Mutating a nanobody against a MafI family immunity protein

Target, the MafI family immunity protein from Mucilaginibacter myungsuensis: MSYVRNTKVVDDQIMRLLIAAEFLGVSGKEVDSFKEYLEYNETEIAFDFVVNRLYNNNIEISPDVYRLICNISGLLALSNSEYDFIRELIRDDNKIPEPVKLGITKLIGSLDQPRPTDMDL

Starting nanobody, numbered sequentially along the chain: QVQLVESGGGLVQAGGSLRLSCAASGYTSEIDIMGWFRQAPGKEREGVAAMLINGGSTLYADSVKGRFTISRDKGKNTVYLQMDSLKPEDTATYYCAAMKPGYRPGSLAHWGQGTQVTVSS

A model of the two together, with the target as the first chain:
Amino acid sequence: MSYVRNTKVVDDQIMRLLIAAEFLGVSGKEVDSFKEYLEYNETEIAFDFVVNRLYNNNIEISPDVYRLICNISGLLALSNSEYDFIRELIRDDNKIPEPVKLGITKLIGSLDQPRPTDMDL
Amino acid sequence: QVQLVESGGGLVQAGGSLRLSCAASGYTSEIDIMGWFRQAPGKEREGVAAMLINGGSTLYADSVKGRFTISRDKGKNTVYLQMDSLKPEDTATYYCAAMKPGYRPGSLAHWGQGTQVTVSS
Repeated sequence: MSYVRNTKVVDDQIMRLLIAAEFLGVSGKEVDSFKEYLEYNETEIAFDFVVNRLYNNNIEISPDVYRLICNISGLLALSNSEYDFIRELIRDDNKIPEPVKLGITKLIGSLDQPRPTDMDL
Repeated sequence: QVQLVESGGGLVQAGGSLRLSCAASGYTSEIDIMGWFRQAPGKEREGVAAMLINGGSTLYADSVKGRFTISRDKGKNTVYLQMDSLKPEDTATYYCAAMKPGYRPGSLAHWGQGTQVTVSS
């Protein structure tokens, strides 16, 4: 039995979250260790570690990053309440005081957009 | 104080290439992210590319992915934007920015003066 395509999709989404987390303040060493879990197909562990690191370090996230977390939870068939605690870290875009921070938010948001797919598969 | 100096803008025909440079000087120990933003007349400033100076991770706007490359000199606080396959839609003032990660720190983004890129058809 093969779930290679579904595994690739969720791994891609978690990789996007890891990149966003690094730009939000999770250390590069921790992100590298979380990437190793993906390489060993420990997908749920990698996801759990990065989300808990964001929470435990009080690293604020945008609504787009929250949506990415919710999408990954759905792909992993996790309960909607599993990561509800991360909602308290959401910062509205209209409360970000500088154009540069807003620009970084938009760049992070474009990361969680699906890439165009070929319809012939 | 941090000072950012852009260079490398100019007039180029569609399909051509330019390389922008941004040198950071002053008290640079507070800089973790450098990026490029652009603003066309009558439009809001938008993020183009950003990178983590010490980790090497990069982000690109979808409109430039595959055409633009952000990079840095090792050991220097200088970042580059290599712009290939330029289109008239890339015409804008390009700004370098330097900042700390995340949304919560009260750190201010530092901006360069901007450099004009004009792509003629």

All structures and binding outcomes here were predicted by a model, and none was measured experimentally.

1. Ala50Ile + Leu52Phe weakened the modelled interaction relative to the starting design, the first incumbent. Both CDR2 residues had packed against target Phe23, and Leu52 also against target Glu22. The larger side chains may have crowded that ring, but the variant could not be placed reliably, so its contacts were unknown.

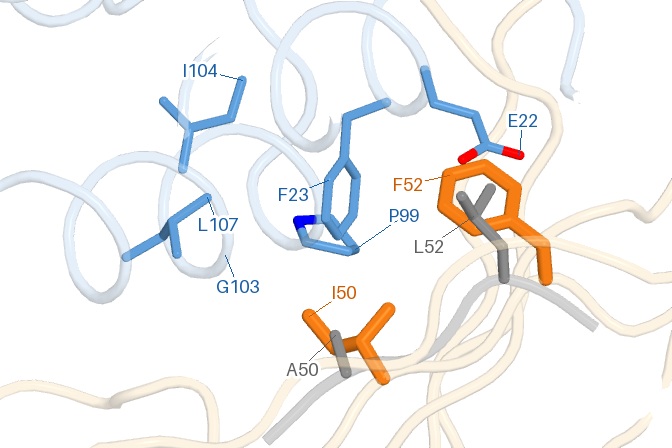
Ala50Ile + Leu52Phe near target Glu22 and Phe23, with old side chains gray, new ones orange and target residues blue. These views use one predicted model apiece and draw its polar contacts as dashes; some don't hold up in repeat predictions, and the text doesn't count them.

2. With Leu59Trp + Arg104His, the modelled interaction became much weaker. Leu59 in CDR2 had lain against the target's hydrophobic Ile19, Phe23, Leu107 and Leu111, while Arg104 in CDR3 hydrogen-bonded to the backbone of target Asn58. No dependable pose emerged; tryptophan may have been too bulky, or histidine too short.

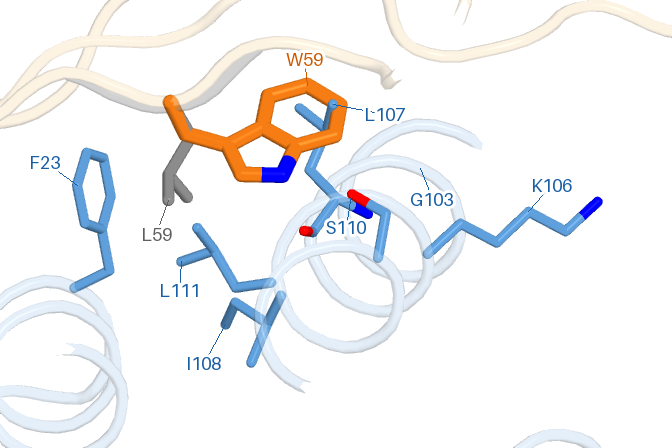
Leu59Trp, overlaid on the incumbent's pose, near target Phe23, Leu107 and Leu111.

3. Leu52Arg + Pro101Trp also gave a far weaker modelled interaction, with no clear placement. Arginine might have paired with target Glu22, but it put a charge where leucine had covered target Phe23. Tryptophan replaced a compact, rigid CDR3 proline that had rested on target Leu24 and Gly25.

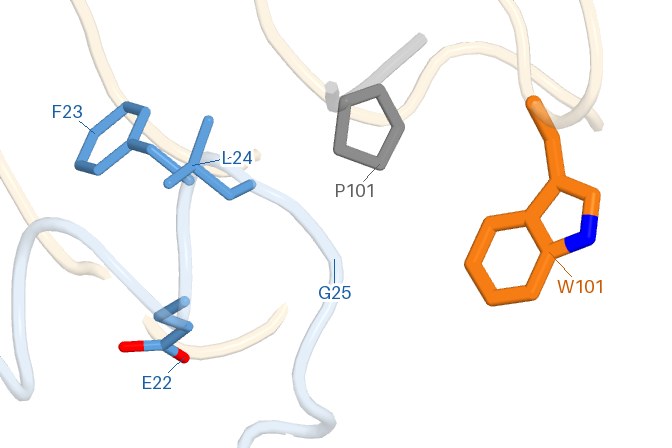
Pro101Trp, overlaid on the incumbent's pose, near target Leu24 and Gly25.

4. The modelled interaction weakened sharply with Ile33Val + Ala50Gly. Ile33 in CDR1 and Ala50 had both packed on target Phe23, and each lost one carbon. That could have left a gap around the ring, though the pose was too uncertain to tell.

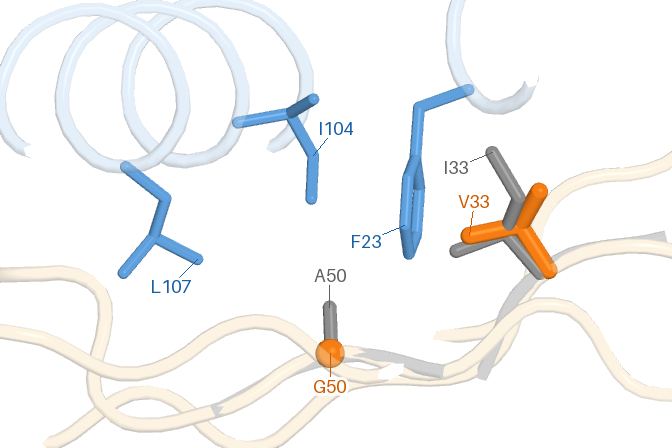
Ile33Val + Ala50Gly, overlaid on the incumbent's pose, near target Phe23.

5. Ala50Asp + Leu52Asn left the modelled interaction much weaker and the pose unresolved. Two nonpolar neighbours of target Phe23 became polar. Burying such groups against a phenyl ring costs them their hydrogen bonds to water, a plausible reason for the loss.

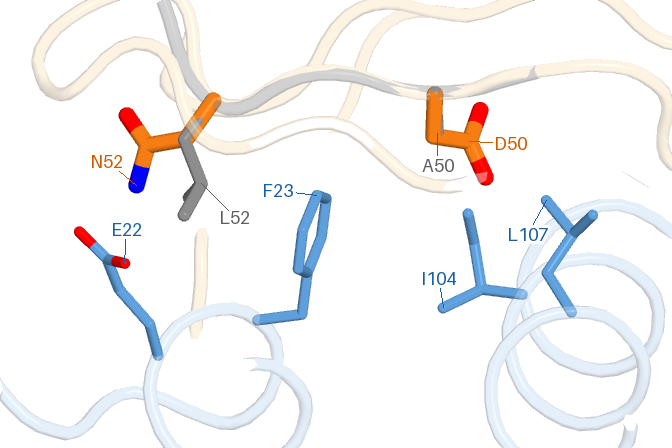
Ala50Asp + Leu52Asn, overlaid on the incumbent's pose, near target Glu22 and Phe23.

6. Leu59Tyr + Leu108Tyr greatly weakened the modelled interaction. Leu108 in CDR3 had only grazed target Glu98, so suspicion fell more on Leu59, whose hydrophobic site may not have suited a flat ring with a hydroxyl. There was no trustworthy pose to check this against.

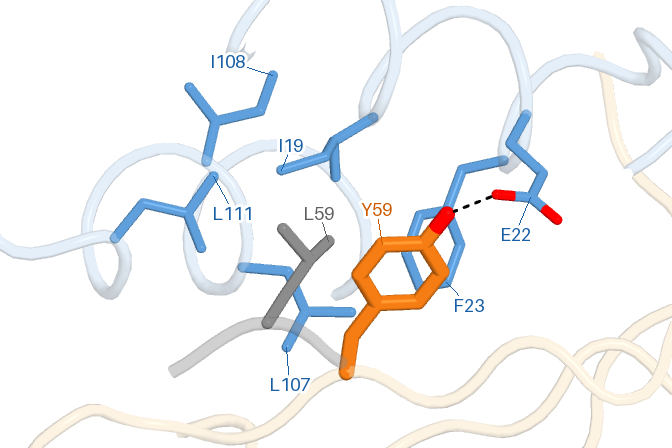
Leu59Tyr near target Ile19, Phe23, Leu107 and Leu111.

7. For Ser57Met + Leu108Arg, the modelled interaction was far weaker. Ser57 in CDR2 had hydrogen-bonded to target Glu22, which methionine's side chain could not replicate. Arginine offered a possible partner for target Glu98, but no convincing complex formed to show one.

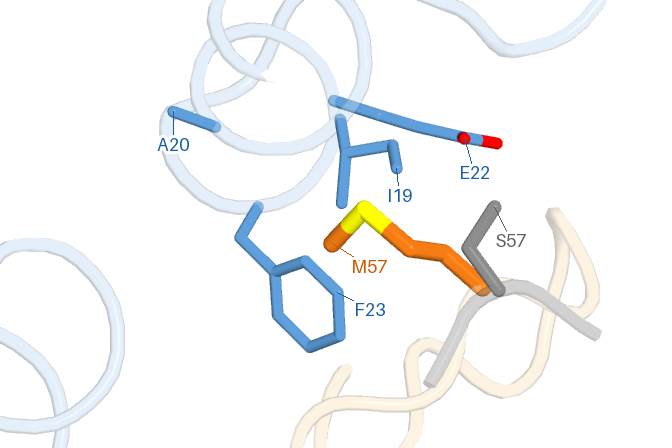
Ser57Met, overlaid on the incumbent's pose, near target Ile19 and Glu22.

8. Ile33Asp + Leu59Ile made the modelled interaction much weaker, leaving the placement uncertain. Both original residues had touched target Phe23. Aspartate brought a charge to that nonpolar contact, while isoleucine kept leucine's size but moved its branch toward the backbone. Either could have spoiled the fit.

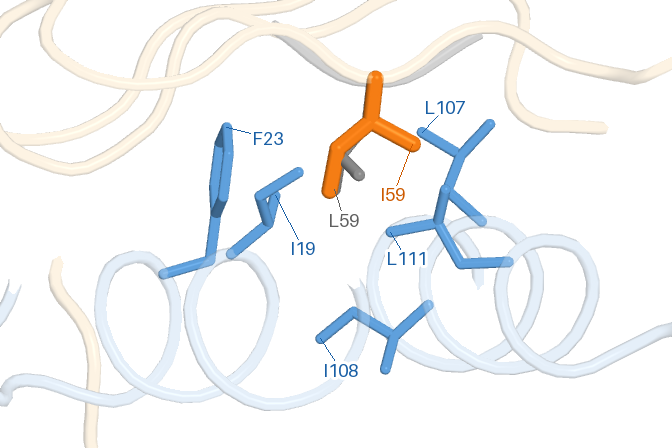
Leu59Ile, overlaid on the incumbent's pose, near target Phe23, Leu107 and Leu111.

9. A large weakening of the modelled interaction followed Gly102Thr + Pro105Ala, both in CDR3. Gly102 had made a backbone-to-backbone hydrogen bond with target Phe23, whereas Pro105 only brushed target Lys101. Threonine may have disfavored the loop shape needed for that bond, although no reliable pose showed this.

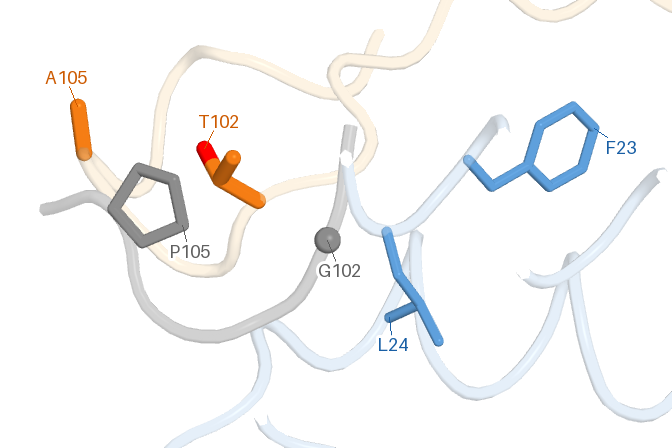
Gly102Thr + Pro105Ala with target Phe23 and Leu24.

10. Leu52Tyr + Pro105Leu weakened the modelled interaction considerably. As in variant 1, an aromatic ring replaced the leucine lying against target Glu22 and Phe23, and the pose became indeterminate. Position 52 may have had little spare room, but losing the proline could also have altered CDR3.

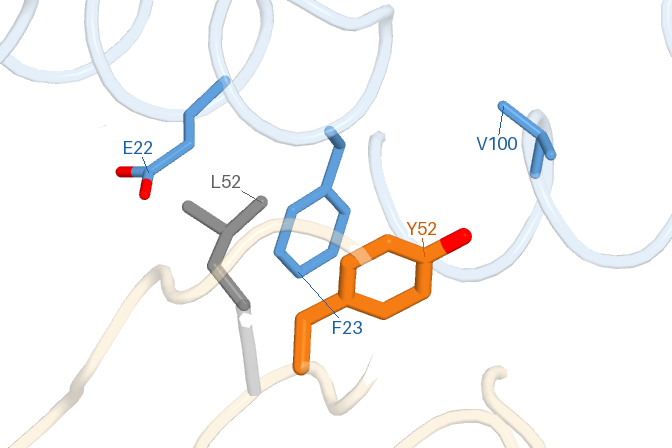
Leu52Tyr near target Glu22 and Phe23.

11. Ala50Ser + Ser107Ala gave a weaker modelled interaction, without a settled pose. Ser107 in CDR3 had made only glancing contact with target Glu98 and Lys101. The added hydroxyl at position 50 may have sat poorly against target Phe23, though the paired mutations could not be separated.

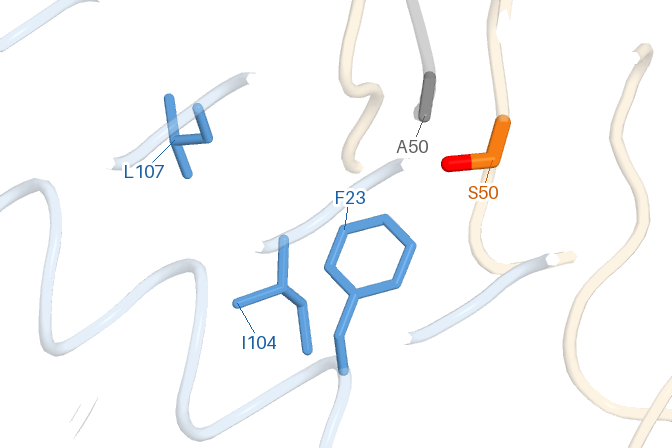
Ala50Ser near target Phe23, Ile104 and Leu107.

12. The modelled interaction became far weaker with Gly55Ser + Gly102Asp, and the binder had no clear position. Gly55 in CDR2 had scarcely reached target Glu22, while Gly102 supplied the backbone bond to target Phe23. Glycine permits turns that other residues resist, so either loop may have been strained.

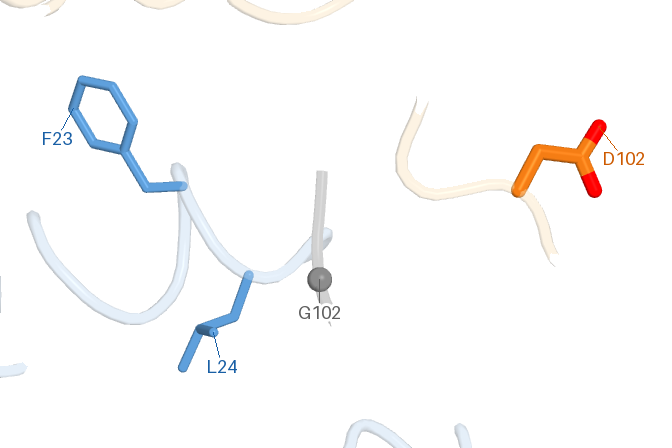
Gly102Asp, overlaid on the incumbent's pose, near target Phe23 and Leu24.

13. Met51Leu + Leu59Met produced a much weaker modelled interaction. Met51 in CDR2 had hardly met target Phe23, while Leu59 packed firmly into the hydrophobic patch. Both swaps were conservative, and with no credible pose, the contacts did not explain so large a loss.

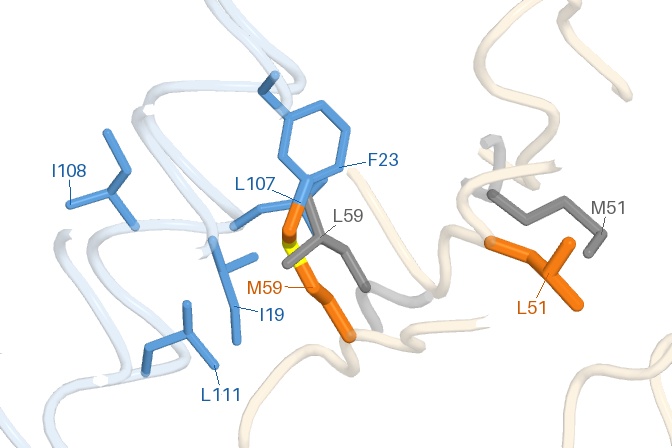
Met51Leu + Leu59Met near target Ile19, Phe23 and Leu107.

14. With Ser57Lys + Thr58Tyr, the modelled interaction weakened markedly. Thr58 in CDR2 had only skimmed target Ile19 and Phe23. Lysine could in principle have turned serine's hydrogen bond with target Glu22 into a salt bridge, but the pose was unresolved, and the long side chain may not have fitted.

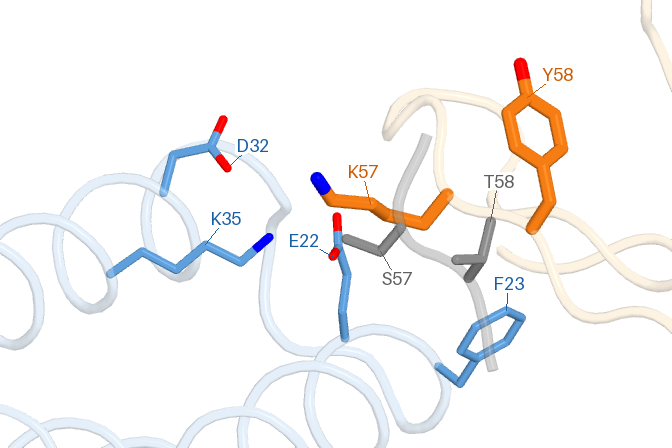
Ser57Lys + Thr58Tyr near target Glu22 and Phe23.

15. Thr58Tyr + Pro105Gly made the modelled interaction much stronger, and this variant became the incumbent. Neither new residue did much directly: Tyr58 grazed target Phe23, and Gly105 brushed target Glu60, Arg91 and Lys101, where proline had brushed Lys101.

The pose shifted, however. Binder Ser57 gave up its hydrogen bond to target Glu22 and packed on target Ile19. Binder Leu59 traded target Ile19 for Ile108, and framework Lys65 gained a hydrogen bond to the backbone of target Ser110. Binder Gly102 lost its bond to target Phe23. Glycine's flexibility may have let CDR3 resettle, but neither mutation was tested alone. Since variant 14 also carried Tyr58, that residue was not sufficient in every setting.

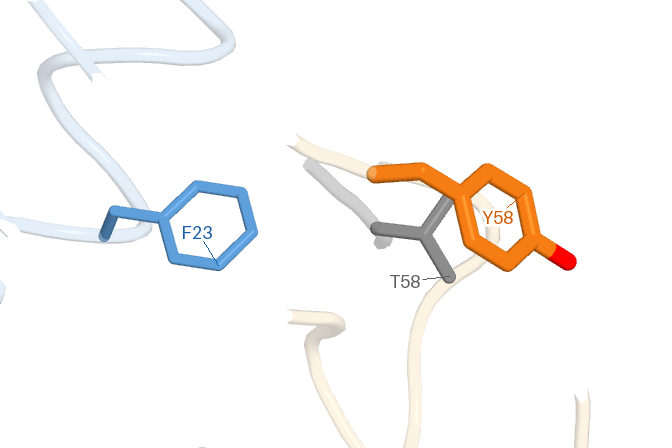
Thr58Tyr beside target Phe23.

16. Ala50Ile + Leu59Trp, made on the new incumbent, left the modelled interaction far weaker and without a dependable pose. Ala50 had by then only lightly touched target Phe23, Ile104 and Leu107, while Leu59 packed on target Phe23, Leu107, Ile108 and Leu111. Both mutations had appeared in earlier losing variants, suggesting that the shift had not made room for this much bulk.

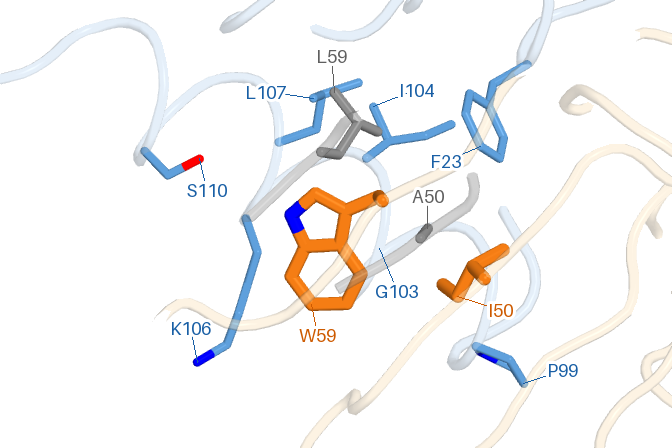
Ala50Ile + Leu59Trp near target Phe23, Ile104 and Leu107.

17. Gly102Arg + Tyr103Asn strengthened the modelled interaction and replaced the incumbent. Gly102 had just grazed target Lys101, and Arg102 made no consistent target contact. Asn103 packed on target Asn57 and Ile59, as tyrosine had since the shift, so the contacts did not explain the gain. Position 102 may have tolerated a side chain here because its backbone bond, still present in the incumbent for variants 9 and 12, was already gone.

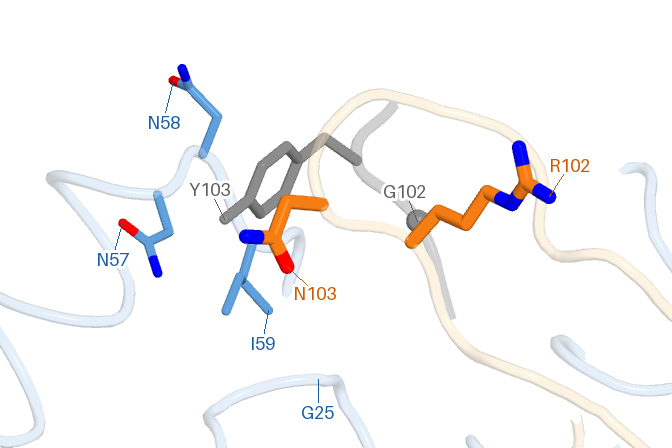
Gly102Arg + Tyr103Asn near target Asn57, Asn58 and Ile59.

The best design was variant 17, carrying Thr58Tyr + Gly102Arg + Tyr103Asn + Pro105Gly. Its modelled interaction was far stronger than the starting design's, though the interface was predicted with only moderate confidence.

Final sequence: QVQLVESGGGLVQAGGSLRLSCAASGYTSEIDIMGWFRQAPGKEREGVAAMLINGGSYLYADSVKGRFTISRDKGKNTVYLQMDSLKPEDTATYYCAAMKPRNRGGSLAHWGQGTQVTVSS

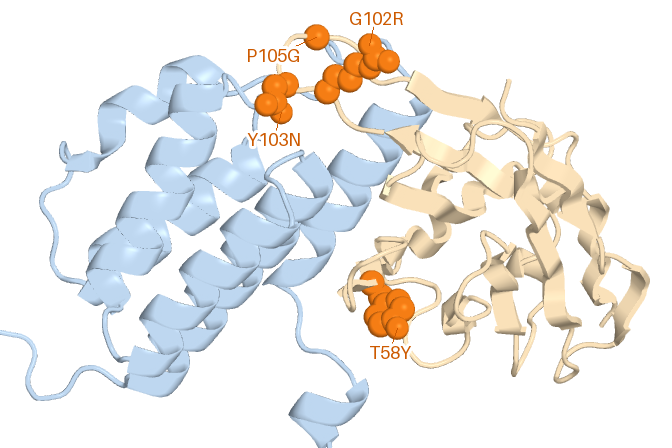
The final complex, with the target pale blue, the binder pale orange and the side chains that differ from the start as orange spheres.

The predictions favored a mostly hydrophobic grip on the target's helices. Target Phe23 was central, packed by binder Ile33, Leu52, Ser57 and Leu59, with Leu59 also reaching target Leu107, Ile108 and Leu111. A second patch, spanning target Pro99 to Ile104 and centred on Val100, was covered by framework Phe37 and Trp111 and by CDR3 Ala97, Met99 and Ala109. At the edges, binder Pro101 rested on target Leu24 and Gly25, binder Asn103 met target Asn57 and Ile59, and framework Asp62 and Lys65 hydrogen-bonded to target Gln113 and the Ser110 backbone, respectively.

Because every mutation came in a pair, rules for single positions remain inferences. The predictions favored keeping aliphatic side chains at binder positions 33, 52 and 59, small ones at 50 and 57, and proline at 101. They disfavored adding bulk, charge or polarity at those positions around target Phe23, and even conservative swaps there appeared only in losing variants. The gains came from peripheral residues, with tyrosine at 58 alongside glycine at 105, then arginine at 102 alongside asparagine at 103, while the hydrophobic side chains gripping Phe23 stayed unchanged.